# Design review: a minibinder for a Dictyostelia glutaredoxin domain

The target is a glutaredoxin domain-containing protein from Dictyostelia.

Target sequence: MDKVRALIRAHKLIIFSKTTCPYCIRVKNLFKQLGVNPFVFEIDVEGDSSIQPALYEISKSRTVPQVFINEKFIGGCDDTMSLNNKNQLVPLLKEAGLL

Starting binder sequence: GEELKGYDVIAFRRFRVRFKDRERDAYAYLFRERNGEYNIMIRFNDEDEPHGMIWLDEDEVEEAREEFEDVVREFLEKKKIEILR

In silico complex, binder last:
Amino acid sequence: MDKVRALIRAHKLIIFSKTTCPYCIRVKNLFKQLGVNPFVFEIDVEGDSSIQPALYEISKSRTVPQVFINEKFIGGCDDTMSLNNKNQLVPLLKEAGLL
Amino acid sequence: GEELKGYDVIAFRRFRVRFKDRERDAYAYLFRERNGEYNIMIRFNDEDEPHGMIWLDEDEVEEAREEFEDVVREFLEKKKIEILR
Repeated sequence: MDKVRALIRAHKLIIFSKTTCPYCIRVKNLFKQLGVNPFVFEIDVEGDSSIQPALYEISKSRTVPQVFINEKFIGGCDDTMSLNNKNQLVPLLKEAGLL
Repeated sequence: GEELKGYDVIAFRRFRVRFKDRERDAYAYLFRERNGEYNIMIRFNDEDEPHGMIWLDEDEVEEAREEFEDVVREFLEKKKIEILR
């Protein structure tokens, strides 16, 4: 089991992030405002050369942030904000037991 | 924008697009992170926040330059953002 898949399995809410990315900050702030604390993996600080290829294999996306809830890829910043604006994000968090 | 302060912008491309029923400019910037990885940031001219950040698999600047526009076009197409010119 590669490191990325292990991280996704171990954390009901995980954000793969880069510290240089304001979209990643916005997504982190959204979850905090909703009353949850995401696990954040900062690729540019803690990552090695295996992280981004493994993320691409799973999500088919080369963007950050990448948000996973209960092992399911939710999308990036725009996808997460859209789900919230449509009142679809909180139900996902409740199904995962985070709210 | 401010998010790229202190980084070397290696390439720049403007696209005219239709997104959320509006025509707008999408600005794409190729830059190198402190860890040496190449990334692309995309910002719309009429939004306060950048819209996407895309990493590249290439380690060398000339290969990153060569892929730049195609990677941006693929991203816009995947997000259903219509490229007008």

All structures and shifts in binding described here are computed by a model that assesses predicted interfaces, and none is measured.

## Strand 3 and the binder's helix

Step 1 is M41L, in the binder's third strand. Should it be adopted, the target is predicted to be held more tightly. M41 only grazes target Y23, whereas L41 settles against both target P22 and Y23. Leucine is branched and less flexible than methionine, so it plausibly offers these rings a firmer nonpolar surface. The variant becomes the template, the best design so far and the one on which the next change is made.

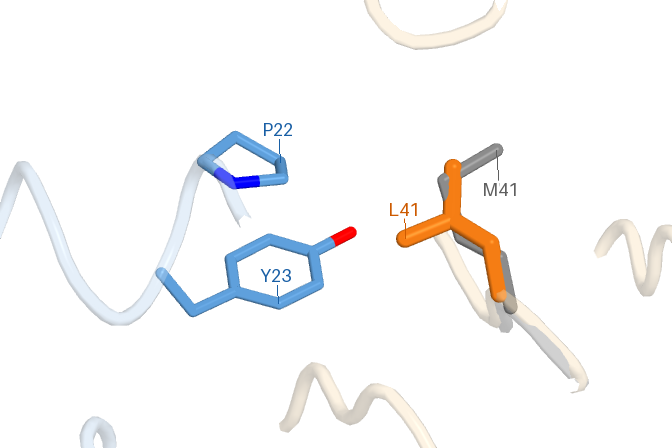
Close-up of M41L with target P22 and Y23, showing the old side chain in gray, the new one in orange and the target's residues in blue. The close-ups each come from a single predicted structure, whose polar contacts are dashed; the text counts only contacts that most of the models share.

Step 2 makes F75M in the binder's helix, and predicted binding deteriorates sharply. F75 rests against target T63, but with methionine there the model cannot place the binder reliably. Both side chains are hydrophobic, which suggests that the size and flat shape of the ring matter, either for meeting T63 or for supporting the binder's own fold. The template keeps F75.

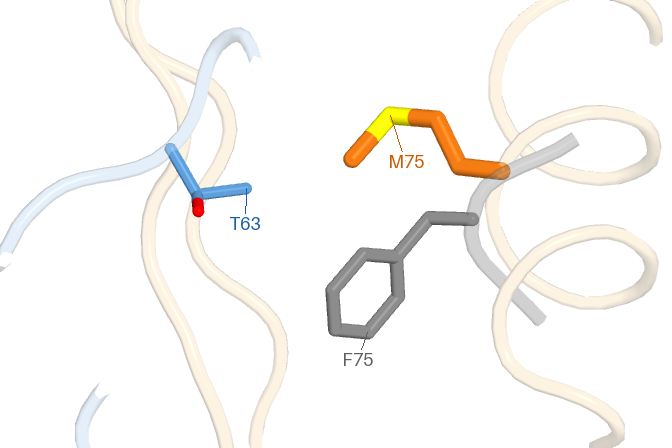
Close-up of F75M with target T63, the variant laid onto the earlier design's pose.

Step 3 tries R43N in strand 3, and the likely effect is that binding gets neither stronger nor weaker. Arginine and asparagine each just brush target Y23. Losing a long, positively charged side chain makes so little difference that this position seems peripheral to the interface. The change is not carried forward.

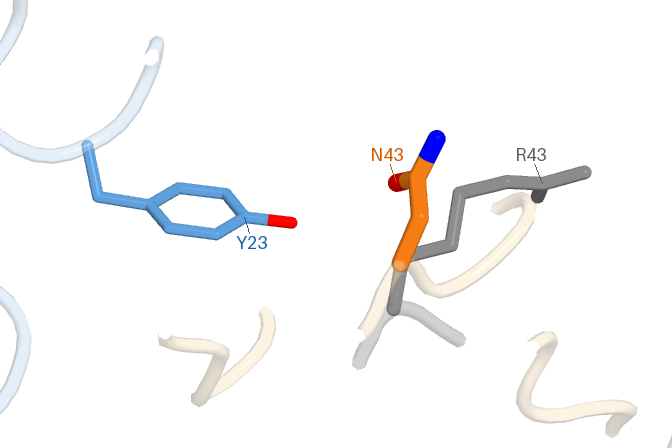
Close-up of R43N with target Y23.

## Strand 4 and its surroundings

Step 4 combines I54F/F75V/K78Q, and in this variant predicted recognition of the target is far poorer than in the template. Beforehand, I54 in strand 4 lies against target R62, F75 meets target T63, and binder K78 skims target K60. Afterward there is no dependable docked structure to inspect. Step 2 makes the loss of the F75 ring a reasonable suspect, but an added ring at 54 and a lost charge at 78 could also contribute. All three are dropped.

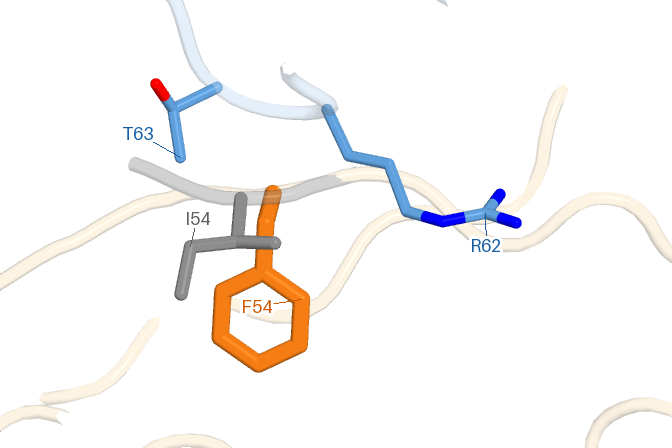
Close-up of I54F with target R62 and T63.

Step 5, G52M/W55D/K79I, likely disfavors complex formation. In the template, binder W55 spreads across target Q52, L55, R62, T63 and V64, and its backbone hydrogen-bonds to that of R62. Aspartate retains only T63, which it touches and hydrogen-bonds to. Binder K79 forms salt bridges with target D78 and D79, whereas I79 merely grazes target T20. G52 has a glancing contact with target Y23, while M52 lies against target T20 and C21.

The binder docks differently here, so these new contacts belong to another arrangement. Giving up a broad aromatic surface and a complementary charge could well unseat the original pose, although the changes cannot be judged separately. The template stands.

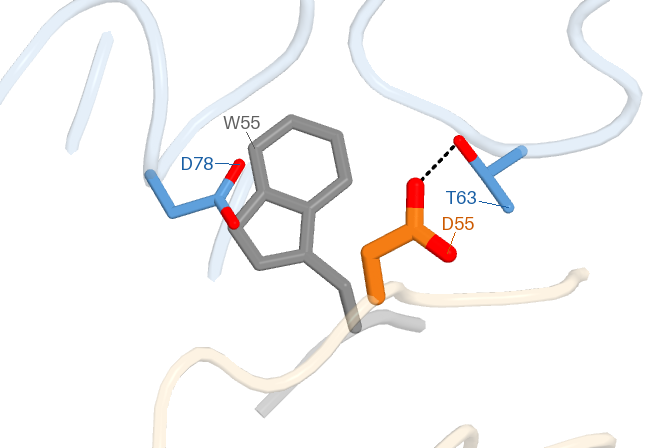
Close-up of W55D with target T63 and D78, the old binder laid onto the new pose.

## The loop before strand 4, and helix position 78

Step 6 introduces H51F, and this variant is predicted to engage the target more strongly than the template does. H51 lies against target Y23, while F51 leans on target D78 instead. The surrounding loop gains contacts too: binder D48 hydrogen-bonds to target Y23, and binder P50 meets target Y23 and C77. Binder I54 loses its contact with target R62. Phenylalanine has no particular chemical attraction to aspartate, so the benefit may come from a larger, nonpolar ring seating the whole loop better. H51F joins M41L in the template.

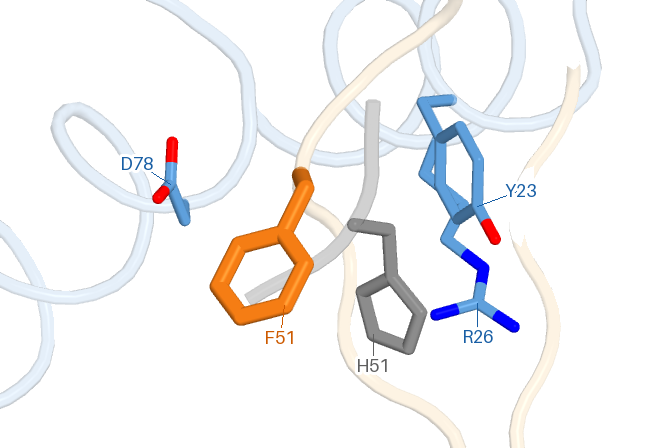
Close-up of H51F with target Y23, R26 and D78.

Step 7 reverses a charge in the binder's helix with K78E. Should it be adopted, the target is expected to be held much more weakly. Neither side chain makes a lasting contact with the target, so direct contacts do not explain the result. The losses appear elsewhere: binder L41 leaves target Y23, and binder D48 gives up its hydrogen bond to Y23 and its salt bridge with target R26. Added negative charge may be unwelcome beside binder K79, which faces an acidic part of the target, but that is conjecture. K78 stays.

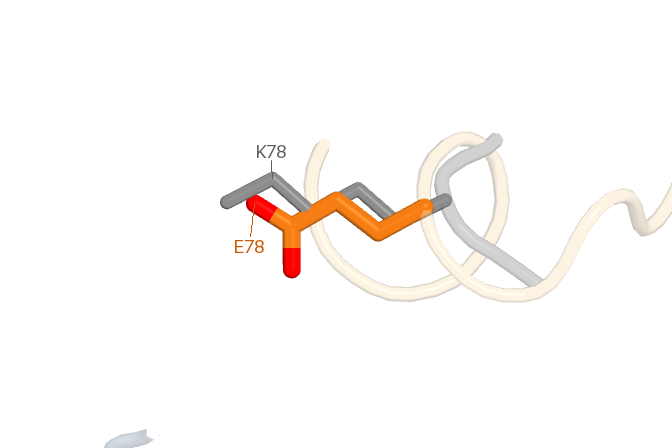
Close-up of K78E, with no target residue near enough to be drawn.

## Positions 50 to 54 and the backbone pairing

Step 8 applies L41I/M53W/I54T, after which modelled binding deteriorates greatly. In the template, M53 fits among target K18, C21 and V64 and pairs its backbone with that of V64. L41 covers target P22 and Y23, and I54 touches target T63. The variant yields no trustworthy pose. A bulky tryptophan might crowd the site at 53 and push the paired backbones apart, though the altered branching at 41 and the smaller, polar residue at 54 are also candidates. None is kept.

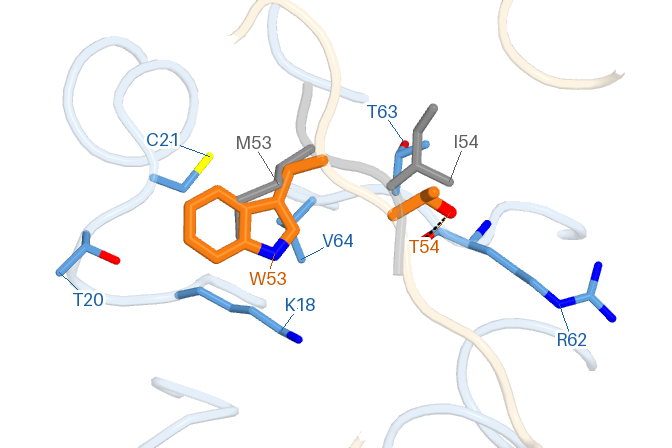
Close-up of M53W and I54T with target K18, T20, C21, R62, T63 and V64.

Step 9 brings N35K/M53T/F75H, and the likely effect is that binding gets far weaker. N35 sits in a loop with only a passing contact to target D44, while M53 and F75 hold the contacts described above. Again the model finds no convincing placement. Threonine may be too short to reach methionine's partners, and histidine is smaller and more polar than phenylalanine. Any attraction between K35 and target D44 is insufficient to rescue the combination, and the template is unchanged.

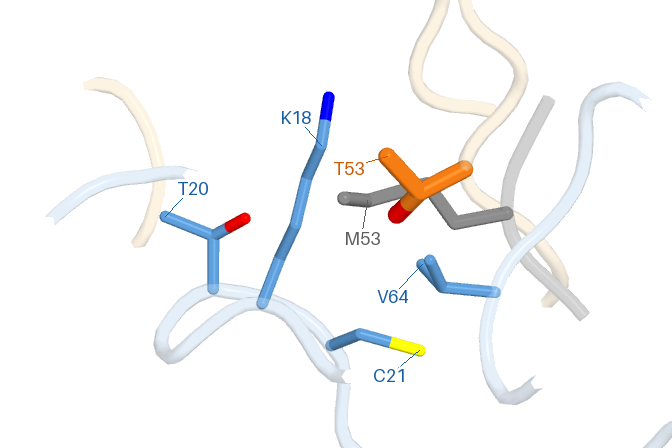
Close-up of M53T with target K18, T20, C21 and V64.

Step 10 tests P50A, and in this variant computed recognition of the target is much poorer than in the template. P50 nestles against target Y23, C77, D78 and M81, with a backbone hydrogen bond to D78. Alanine preserves that bond and still reaches Y23 and C77, but loses the packing against D78 and M81. Binder D48 also lets go of target Y23 and R26. Proline probably does two jobs here, supplying nonpolar surface and restraining the loop so that its neighbors line up. P50 is retained.

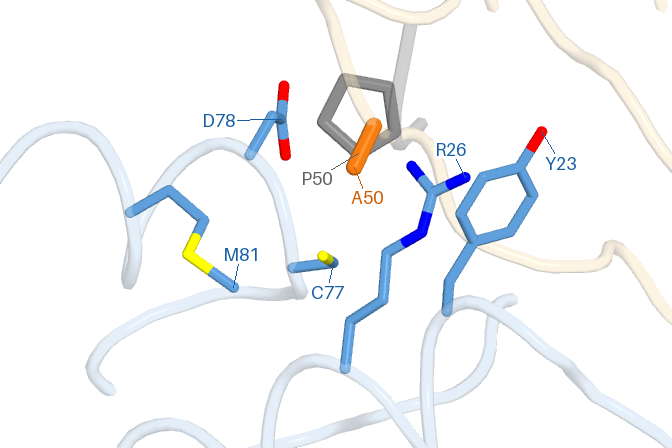
Close-up of P50A with target Y23, R26, C77, D78 and M81.

## The edge facing target K18 and D44

Step 11, E33D/N35S/E37Q/R85Q, likely favors complex formation. E33 lies against target K18 and forms a salt bridge with it, but also brings negative charge close to target D44. The shorter D33 keeps the bridge without that close approach. S35 rests against D44, which N35 hardly reached. E37 has a salt bridge with K18 and a hydrogen bond to target Q52, and Q37 replaces these with a hydrogen bond to K18. Position 85 makes no persistent target contact before or after.

Elsewhere, binder F31 gains target T20 and binder R34 gains D44, while L41 slips off target Y23. Less repulsion near D44 may let this edge sit closer, but no single change can be credited. All four enter the template.

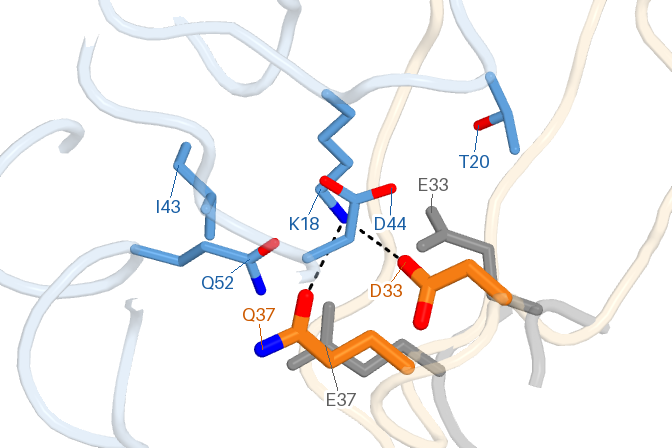
Close-up of E33D and E37Q with target K18, T20, I43, D44 and Q52.

## Around target P22, Y23 and R26

Step 12 makes E3M/I42F/E49V/F51R, and this variant is modelled as engaging the target far less strongly than the template does. E3 touches target P22, and M3 adds target T20. The backbone hydrogen bond between I42 and target Y23 disappears with F42, which has no stable target contact. V49 exchanges the backbone hydrogen bond from E49 to Y23 for packing against it. F51 by now only skims target T63 and D78, whereas R51 lies against Y23 and hydrogen-bonds to it.

Binder I54 regains target R62, but D48 loses Y23 and R26, and P50 loses Y23. The new contacts seem to come at the expense of the loop's existing fit, and the set is discarded.

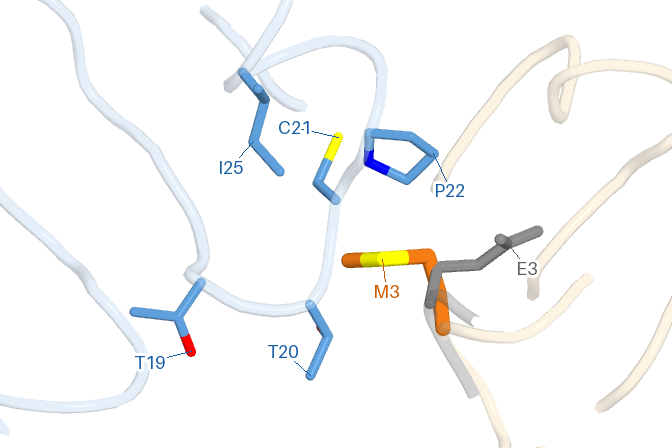
Close-up of E3M with target T19, T20, C21, P22 and I25.

Step 13 is I42V/D48N/E49Y. Should it be adopted, the target is predicted to be held more tightly. V42 preserves the backbone hydrogen bond to target Y23. D48 has a hydrogen bond to Y23 and a salt bridge with target R26, whereas N48 concentrates on R26, lying against it and hydrogen-bonding through both backbone and side chain. Y49 loses the backbone hydrogen bond that E49 made to Y23 and only brushes Y23 and R26. Binder L41 and F51 now both meet Y23, while P50 moves off it.

The salt bridge at 48 is therefore dispensable in this combination. A close-fitting neutral amide and better nonpolar cover for Y23 may more than repay its loss. The three changes are carried forward together.

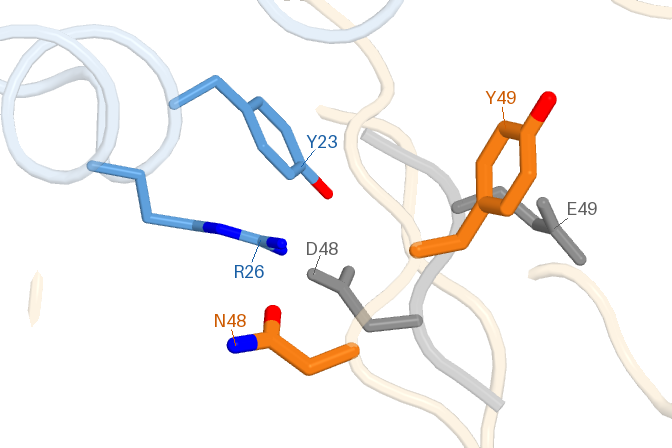
Close-up of D48N and E49Y with target Y23 and R26.

Step 14 places E3W near the binder's N terminus, and predicted binding deteriorates. Tryptophan touches target P22 just as glutamate does, without finding another partner. Binder Q37 gains a hydrogen bond to target K18 and I54 gains contact with target T63, but N48 loses a hydrogen bond to target R26 and D57 no longer lies against target R62. The large ring may shift the binder slightly, though these scattered differences give no clear explanation. E3 remains.

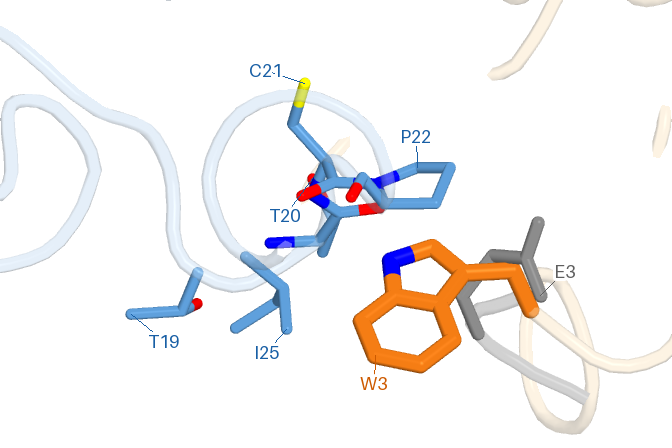
Close-up of E3W with target T19, T20, C21, P22 and I25.

## Where the loop enters strand 4

Step 15 joins F51W/G52M/M53E, and the likely effect is that binding gets much weaker. In the template, F51 lies on target Y23, G52 grazes target Y23 and V64, and M53 sits against target K18, C21 and V64. No reliable complex emerges for the variant. Glutamate could in principle pair with K18, but it would also put charge against C21 and V64, while the larger residues at 51 and 52 may crowd the loop. The template is kept.

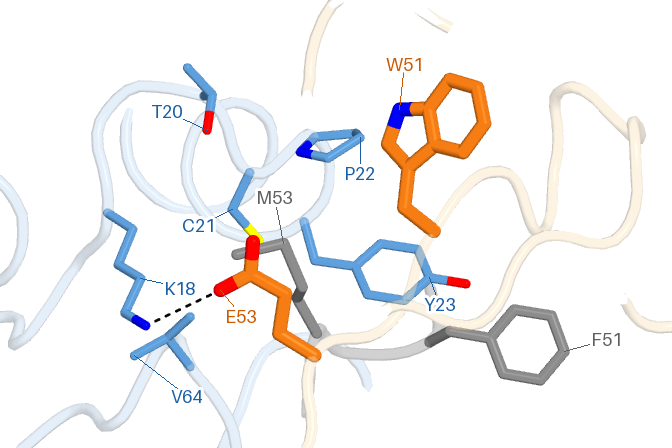
Close-up of M53E and F51W with target K18, T20, C21, P22, Y23 and V64.

Step 16 tries R43Y/F51L/M53L, and in this variant predicted recognition of the target falls far below that of the template. Y43, like R43, scarcely reaches target Y23. L51 trades the firm contact between F51 and Y23 for light touches on Y23 and target D78. L53 keeps target C21, V64 and the backbone pairing, but misses target K18.

Binder Q37 gains a hydrogen bond to K18, and P50 meets Y23 and target R26. However, binder Y7 and F31 both leave target T20, and D33 loses its salt bridge with K18. Either leucine could be loosening the fit, and the set is not adopted.

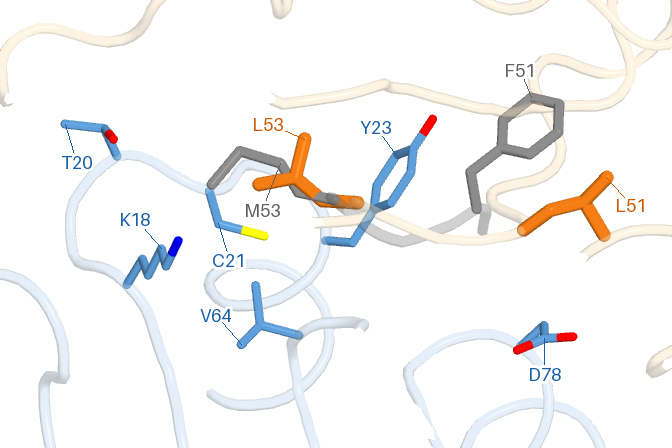
Close-up of M53L and F51L with target K18, T20, C21, Y23, V64 and D78.

Step 17 makes F51L alone, which likely disfavors complex formation to a large degree. F51 rests on target Y23, and with leucine the binder has no dependable pose. As at position 75, an aliphatic side chain appears unable to stand in for the flat ring. This change could account for the outcome of step 16 by itself, leaving the effects of R43Y and M53L unresolved. F51 stays.

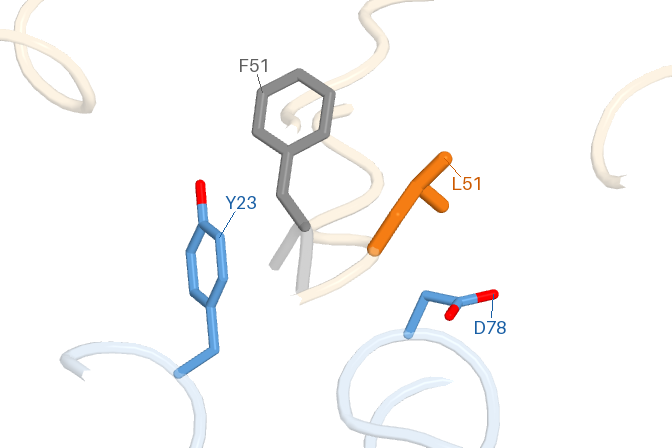
Close-up of F51L with target Y23 and D78.

## The resulting interface

The best design is the template from step 13, which carries E33D/N35S/E37Q/M41L/I42V/D48N/E49Y/H51F/R85Q. It is predicted to bind far better than the starting design, and the model is confident in its interface.

Final binder sequence: GEELKGYDVIAFRRFRVRFKDRERDAYAYLFRDRSGQYNILVRFNDENYPFGMIWLDEDEVEEAREEFEDVVREFLEKKKIEILQ

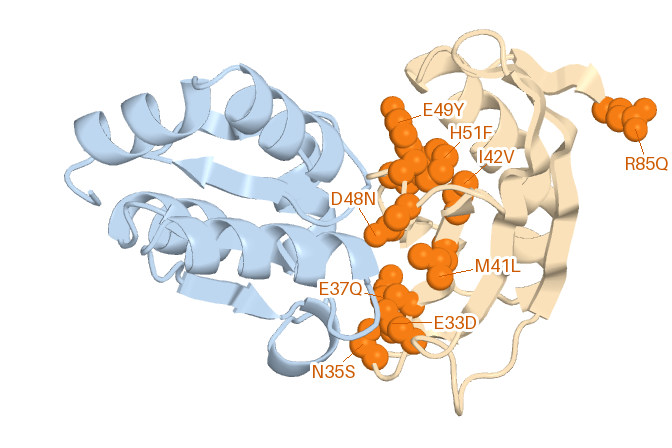
The whole final complex, with the target in pale blue, the binder in pale orange and the side chains that differ from the start as orange spheres.

The predictions favor a binder whose fourth strand pairs with the target's backbone at R62 and V64. Binder M53 supplies a long, flexible, nonpolar side chain beside target C21, W55 supplies a broad aromatic surface, and D57 forms a salt bridge with target R62. Every variant replacing M53 or W55 is predicted to bind worse, although each also contains other changes.

Single changes give firmer guidance. They favor leucine at binder position 41 against target P22 and Y23, proline at 50 against target C77 and D78, phenylalanine at 51 by target Y23, and phenylalanine at 75 against target T63.

Around the rim, the favored combinations have a short acid at 33 for target K18, a small serine at 35 beside target D44, and neutral amides at 37 and 48 for target Q52 and R26. Binder K79 complements target D78, and position 43 accepts asparagine with little predicted effect. The predictions argue against swapping the rings at 51 or 75 for aliphatic side chains, trimming P50 to alanine, placing tryptophan at 3, or reversing the charge of binder K78, even though it makes no steady contact with the target.